The surface this antibody Fv covers, on a helix-turn-helix transcriptional regulator from Eubacteriales, centres on an acidic helix flanked by leucines, threonines and lysines. All structures and binding outcomes here are computed predictions, untested by experiment.

Target sequence: MNEFLLKFRKEKKLTQEEFSDLLGITLTYYSKIELGLRNPSYNFLNKFKSAFPNASIDDIFFRQYVHEMCS

Starting binder: VH: EVQLEESGPELVKPGASVKISCKASGYTFTSHSMNWLRQKPGQGLEWIGWVKGDFTNYNEKFKDKATLTADTSSSIVYMHLSSLTSDDNAVYFCTRSSFAYGFKYWGEGTLLTVSS VL: DILMTQTPLSLPVSLGDQASISCRSSQSLVDDDGNDKLEWYLQKPGQSPTLLIYKADNRASGVPDRFSGSGSGTDFTLKISRVEAEDLGVYYCFQKLTTPYTFGAGTKLEVK

Here is the predicted structure of the unmutated complex.
Amino acid sequence: MNEFLLKFRKEKKLTQEEFSDLLGITLTYYSKIELGLRNPSYNFLNKFKSAFPNASIDDIFFRQYVHEMCS
Amino acid sequence: EVQLEESGPELVKPGASVKISCKASGYTFTSHSMNWLRQKPGQGLEWIGWVKGDFTNYNEKFKDKATLTADTSSSIVYMHLSSLTSDDNAVYFCTRSSFAYGFKYWGEGTLLTVSS
Amino acid sequence: DILMTQTPLSLPVSLGDQASISCRSSQSLVDDDGNDKLEWYLQKPGQSPTLLIYKADNRASGVPDRFSGSGSGTDFTLKISRVEAEDLGVYYCFQKLTTPYTFGAGTKLEVK
């Protein structure tokens, strides 16, 4: 489960389908990434950054590395 | 019961703009996105895009033609069509998104006629 | 964009006959769960479309069992075992795998 991605989507009040449409990917591919069943690819992260340019990729997908380095 | 009420037919001149509305009732408006489709005379269906609150997703073909907005206080979605030509002659449908079951609820369609 | 090709474009039938409508997609419609994201719609004259089939072979609620969907990947078929007058109209296949969502050009089912 990617809890920070889930929280990011829920704060925007979007379903997984609406969110995947905004990213330009399939619903089931997105759903598996949110559940932690697939790791985000480079292509996924580029699409995410394009759709949500003000979002922190590090905070959403790499939280454990960011917090350990900045604490 | 879910109902989608579209605005009435429009007759406009080339180069003008028009705003078509779809009033929703019978469900929690903010829980579903609203899609718009186009059907030219004697032709098939084309997906234009959807709107939910401040979020929109467009078919690239329509990105410079259509603008979708929602007014949550009145439960109305709007489609603004700009720079109209006879190529825009069509019936325009609103339909509510449904994840599991496709498009189940439809408006009656809005006929747009662009005449010279 | 995923191109959806329907054949035939016109299908004249006698009432009581079986009808078969083909839909081919330019790409596989199979999602990561193995489901085919293919839907069938009927549009009767002067009406809005109605959903018949979702996920290639699942009938929507209230759709008679004379309607059946089959196929997988890129090739799909809608069959009507005994055509009734209420079944006349234009049938569309539709992909909902990825945006932009796209329809076939339609198949008009009419009495010969």

Numbering runs sequentially along each chain. Binder residues are marked VH or VL, and unmarked residues belong to the target. Each candidate is compared with the parent sequence, the best design so far.

Q: VH Lys52 salt-bridges Glu18 and hydrogen-bonds to the Lys13 backbone, while VH Phe55 rests against Lys12, Leu14 and Leu22. VL Lys96 pairs with Glu17, and VL Leu97 touches Thr26. How is the thermodynamic favourability of binding affected by VH K52R + VH F55K + VL K96L + VL L97G?

A: It is predicted to fall sharply. No reliable pose emerges. Losing hydrophobic contact and a salt bridge could explain this, but no single mutation can be blamed.

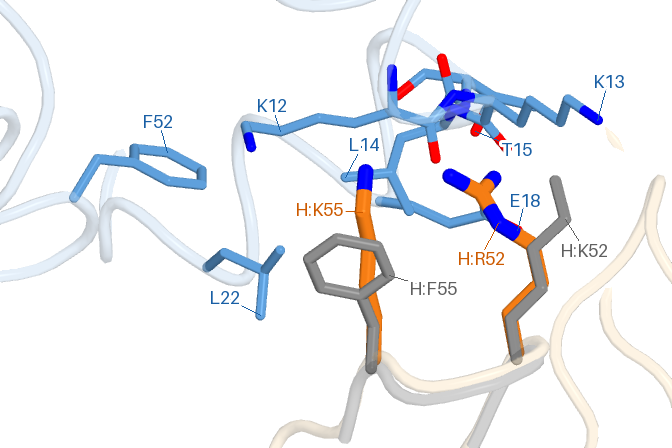
VH K52R + VH F55K are overlaid on the parent pose near Leu14, Glu18 and Leu22, with old side chains gray, new ones orange and target residues blue. Each close-up shows one of several predicted models, with close polar atoms joined by dashes; only those that persist from model to model count as bonds in the text.

Q: VL Tyr101 lies against Asp21 and hydrogen-bonds to it. If we introduce VL Y101R, should we expect the binder to improve?

A: Yes, improvement is expected. The arginine forms salt bridges with Glu17 and Asp21, suggesting that positive charge here suits the acidic helix. This candidate becomes the parent sequence.

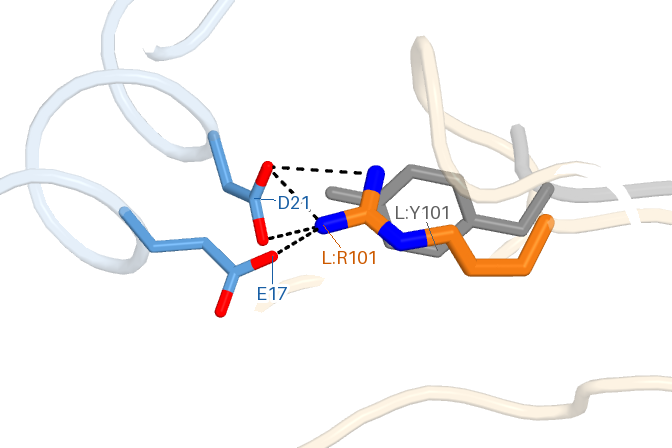
VL Y101R is shown with Glu17 and Asp21.

Q: VH Ser31 has no stable contact, VH Lys52 holds Glu18 and the Lys13 backbone, and VH Asn57 hydrogen-bonds to the Asp21 backbone. VL Asp33 touches Thr28 and pairs with Lys32. Does VH S31G + VH K52L + VH N57S + VL D33Q disrupt association with the target?

A: Yes, severe disruption is predicted, with no dependable pose. Removing the charged partners of Glu18 and Lys32 may contribute.

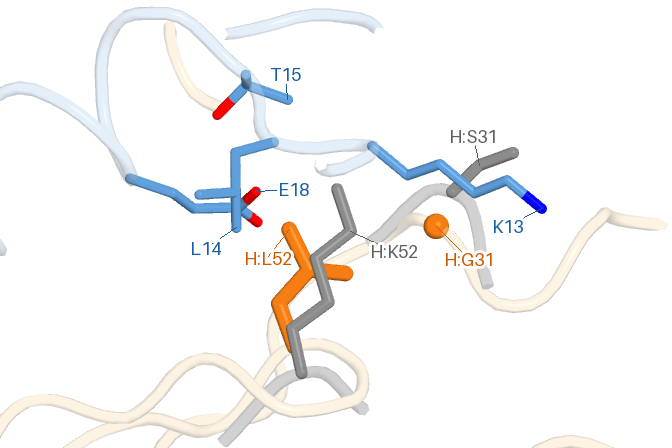
VH K52L + VH S31G are overlaid on the parent pose near Lys13 and Glu18.

Q: VH Thr56 grazes Leu22, and VH Phe99 has no lasting contact in this parent. VL Asp31 and VL Asp33 touch Thr28, the latter also pairing with Lys32. How does VH T56V + VH F99H + VL D31A + VL D33M affect the favourability of binding?

A: It is essentially unaffected in the model, so the parent stays. VH His99 meets Thr15 and VH Val56 still grazes Leu22, while contact with Thr28 thins and the Lys32 bridge disappears. That bridge may be dispensable, or gains may offset losses.

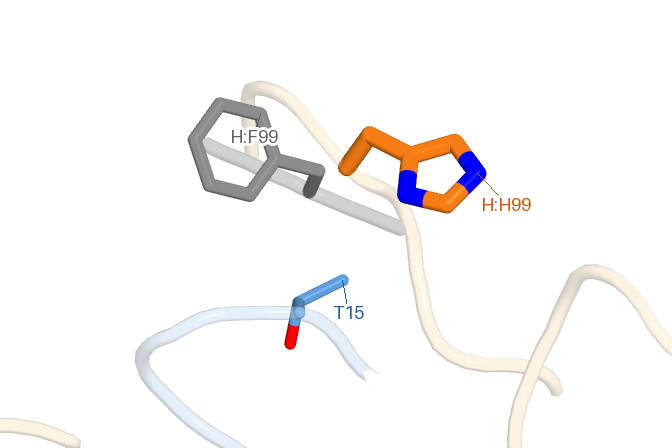
VH F99H is shown beside Thr15, with the parent overlaid on the candidate's pose.

Q: VH Thr56 skims Leu22, VH Asn57 bonds to the Asp21 backbone, VL Thr98 lacks a regular partner, and VL Thr99 leans on Asp21. Should we expect improvement from VH T56K + VH N57H + VL T98N + VL T99S?

A: Yes, better binding is predicted, and all four carry forward. VL Asn98 touches Thr26 and hydrogen-bonds to the Leu27 backbone, both VH replacements preserve their contacts, and VL Ser99 only brushes Asp21. VL Lys37 takes over the Glu17 bridge from VL Arg101, and some Thr28 contacts go. The new backbone bond plausibly helps, though its effect is not isolated.

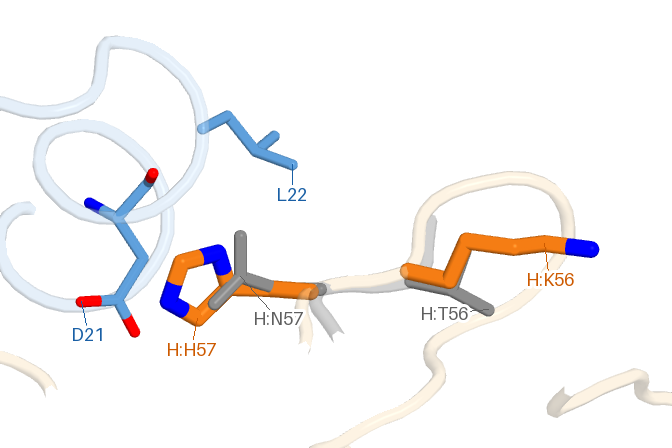
VH N57H + VH T56K are shown with Asp21 and Leu22.

Q: VH Trp50 spans Glu18, Asp21 and Leu22, hydrogen-bonding to Asp21. VH Phe55 covers Lys12, Leu14 and Leu22, VH Lys56 grazes Leu22, and VL Asn98 engages Thr26 and Leu27. Does VH W50Y + VH F55D + VH K56G + VL N98T disrupt association?

A: Yes, predicted association suffers greatly, and no trustworthy pose results. Shrinking one aromatic side chain and making another acidic probably undermines packing, and the Leu27 bond may also be lost.

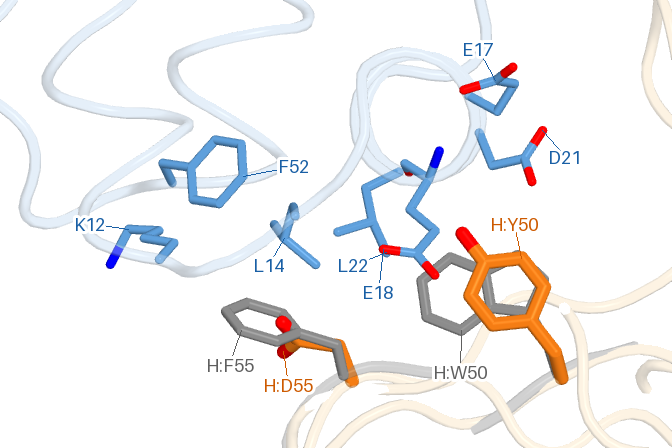
VH W50Y + VH F55D are overlaid on the parent pose near Leu14, Glu18, Asp21 and Leu22.

Q: VH Phe55 sits against Lys12, Leu14 and Leu22. How does VH F55Y affect the favourability of binding?

A: It is predicted to stay about level, and the parent is retained. Tyrosine touches the same residues, presumably because the ring does the work.

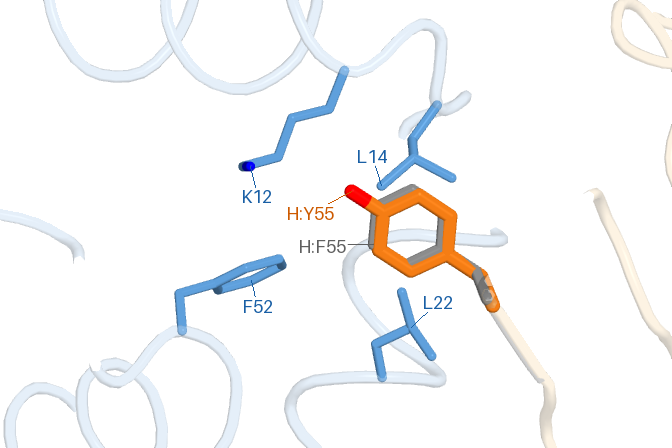
VH F55Y is shown with Lys12, Leu14, Leu22 and Phe52.

Q: VH Phe55 covers that same patch. VL Asp32 touches Thr28 and Lys32 and hydrogen-bonds to Ser31, while VL Asp33 now lacks a stable partner. If we introduce VH F55Y + VL D32T + VL D33R, should the binder improve?

A: Yes, improvement is expected, making this the parent sequence. VH Tyr55 covers both leucines, VL Thr32 meets Thr28 and Ser31, VL Arg33 brushes Gln16, and VL Lys37 adds packing against Glu17. Since VH F55Y alone is neutral, the VL pair probably matters, perhaps by reducing negative charge near the acidic helix.

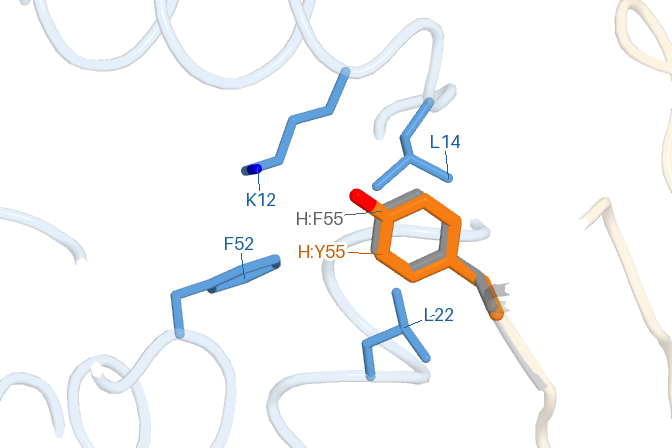
VH F55Y appears among Lys12, Leu14, Leu22 and Phe52.

Q: VL Ser99 only just reaches Asp21. Does VL S99K disrupt association?

A: Yes, the model predicts severe disruption. The lysine salt-bridges Asp21 and hydrogen-bonds to Ser20 and the Ile25 backbone, but VL Asn98 loses its Leu27 bond and VL Lys37 its packing against Glu17. A long side chain may displace its neighbours, although the contacts hardly explain so large a decline.

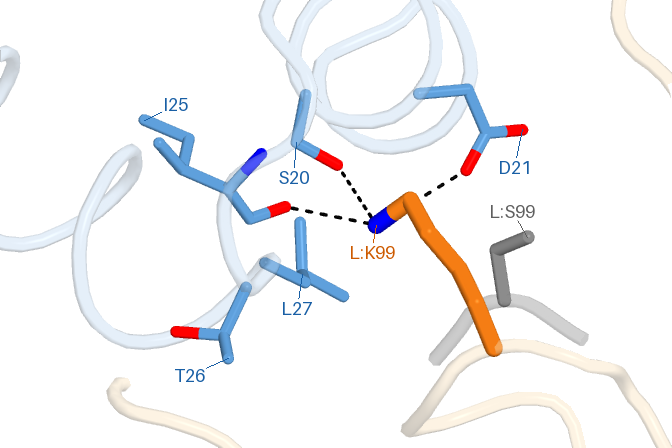
VL S99K is shown with Ser20, Asp21, Ile25 and Leu27.

Q: VL Arg33 lightly touches Gln16. How is the favourability of binding affected by VL R33L?

A: Little change is computed, and arginine stays. Leucine finds no lasting contact, suggesting that this position needs no positive charge.

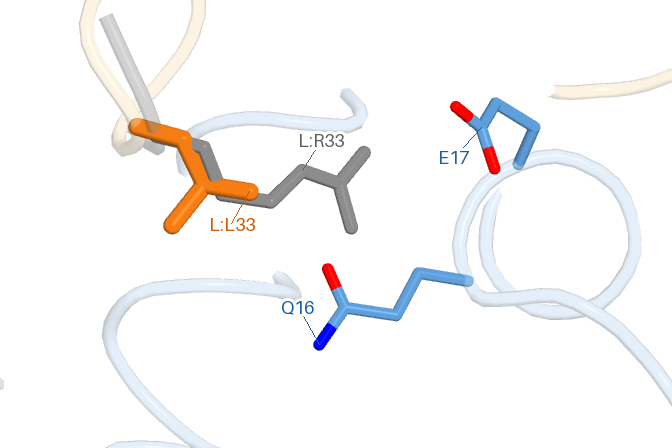
VL R33L is shown with Gln16 and Glu17.

Q: VH Phe99 now grazes Thr15. Should we expect VH F99H to improve the binder?

A: No, expect no meaningful change. Histidine sits more fully against Thr15, apparently to little benefit, and is not kept.

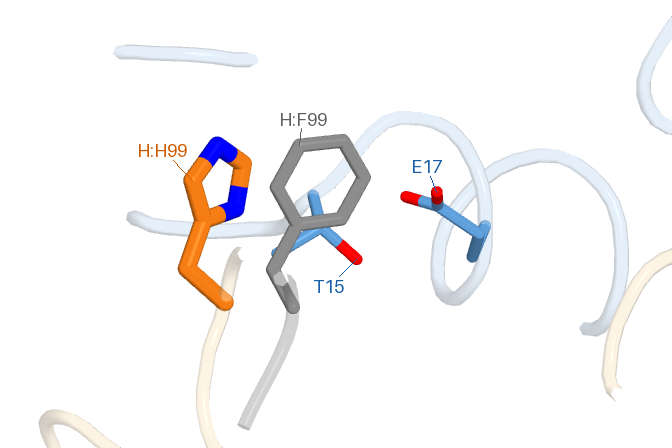
VH F99H is shown with Thr15 and Glu17.

Q: VH Ser97 makes marginal contact with Glu18. Does VH S97D disrupt association?

A: No, predicted association is about the same, and the parent stands. Aspartate brings a like charge close to Glu18, and the contacts do not explain why this is tolerated.

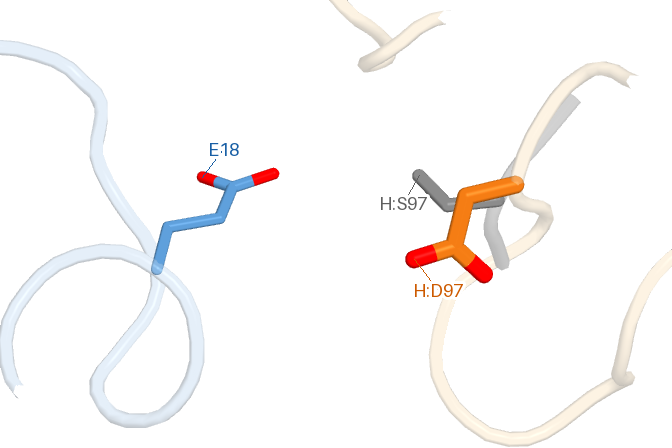
VH S97D is shown beside Glu18.

Q: VH Tyr55 rests on Leu14 and Leu22. What does VH Y55D do to the favourability of binding?

A: It drops steeply in the prediction, leaving no credible pose. A small, charged carboxylate is probably a poor substitute for a ring covering two leucines.

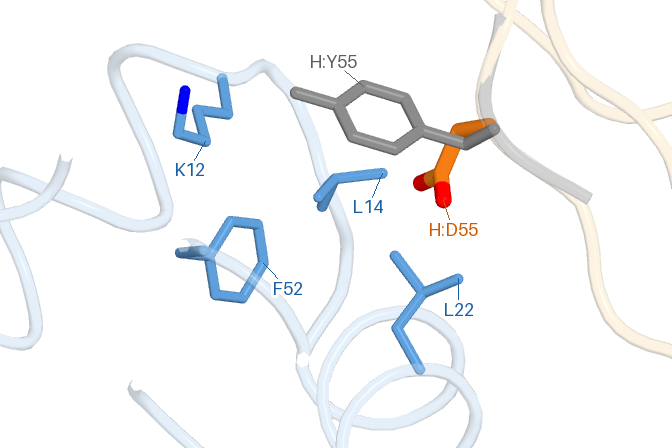
VH Y55D is overlaid on the parent pose near Leu14 and Leu22.

Q: VL Asp31 skims Leu27. If we introduce VL D31L, should we expect improvement?

A: No, expect much the same binding, so the parent remains. Leucine settles against Leu27 and Thr28, but VL Thr32 and VL Lys37 lose packing, which may cancel the gain.

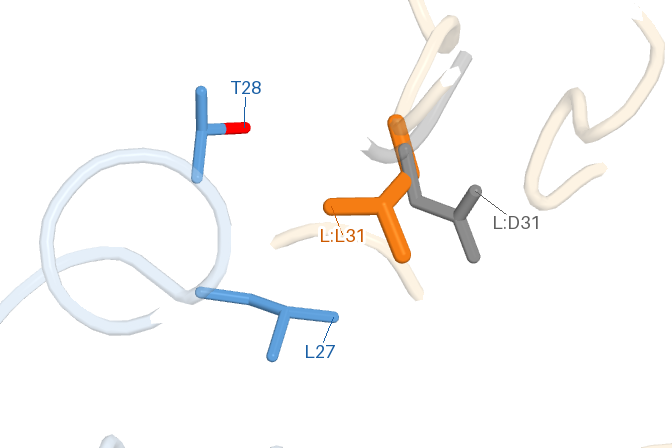
VL D31L is shown with Leu27 and Thr28.

Q: VH His57 bonds to the Asp21 backbone, VL Thr32 touches Thr28 and Ser31, and VL Arg33 grazes Gln16. Does VH H57N + VL T32S + VL R33D disrupt association?

A: Yes, weaker association is predicted. VH Asn57 keeps the backbone bond, VL Ser32 hydrogen-bonds to Ser31 but leaves Thr28, and VL Asp33 has no stable partner. VH Tyr55 gains contact with Lys12, while VL Lys37 loses packing against Glu17. Restored negative charge or reduced VL packing may be responsible.

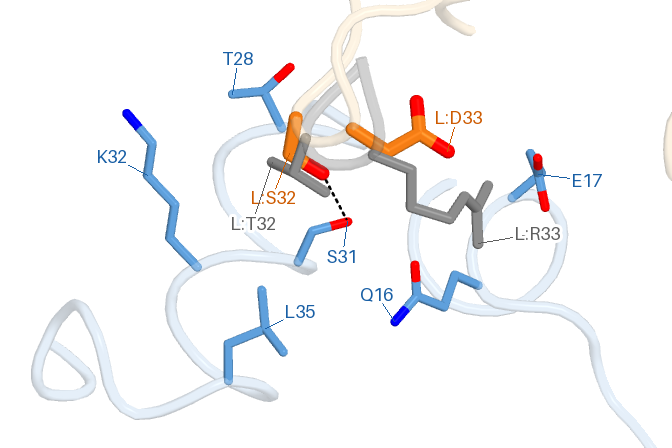
VL T32S + VL R33D are shown with Gln16, Glu17, Thr28 and Ser31.

The best design overall carries VH F55Y + VH T56K + VH N57H + VL D32T + VL D33R + VL T98N + VL T99S + VL Y101R. It has a confidently modelled interface and is predicted to bind far better than the start.

Final binder: VH: EVQLEESGPELVKPGASVKISCKASGYTFTSHSMNWLRQKPGQGLEWIGWVKGDYKHYNEKFKDKATLTADTSSSIVYMHLSSLTSDDNAVYFCTRSSFAYGFKYWGEGTLLTVSS VL: DILMTQTPLSLPVSLGDQASISCRSSQSLVDTRGNDKLEWYLQKPGQSPTLLIYKADNRASGVPDRFSGSGSGTDFTLKISRVEAEDLGVYYCFQKLNSPRTFGAGTKLEVK

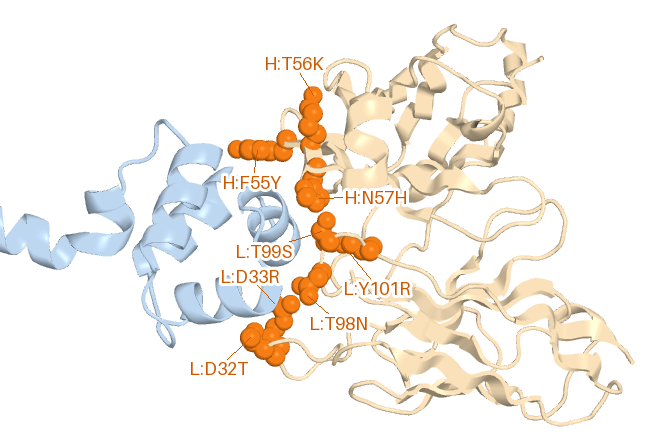
The final complex shows the target in pale blue, the binder in pale orange and side chains that differ from the start as orange spheres.

The predictions favour positive partners for the acidic helix: VH Lys52 for Glu18, VL Lys37 for Glu17 and VL Arg101 for Asp21. They also favour aromatic cover beside it, from VH Trp50 and either phenylalanine or tyrosine at VH position 55. VH His57 and VL Asn98 supply hydrogen bonds to the target backbone, and VL Thr32 offers a small, neutral fit against Thr28 and Ser31. Of these positions, only VH 55 and VL 101 are tested individually.

The clearest things to avoid are aspartate at VH 55 and lysine in place of the small serine at VL 99. Replacing VH Trp50 or VH Lys52, or restoring acidity at VL 32 and 33, also looks risky, on the evidence of combined mutations. An added salt bridge seems to help predicted binding only where its side chain fits.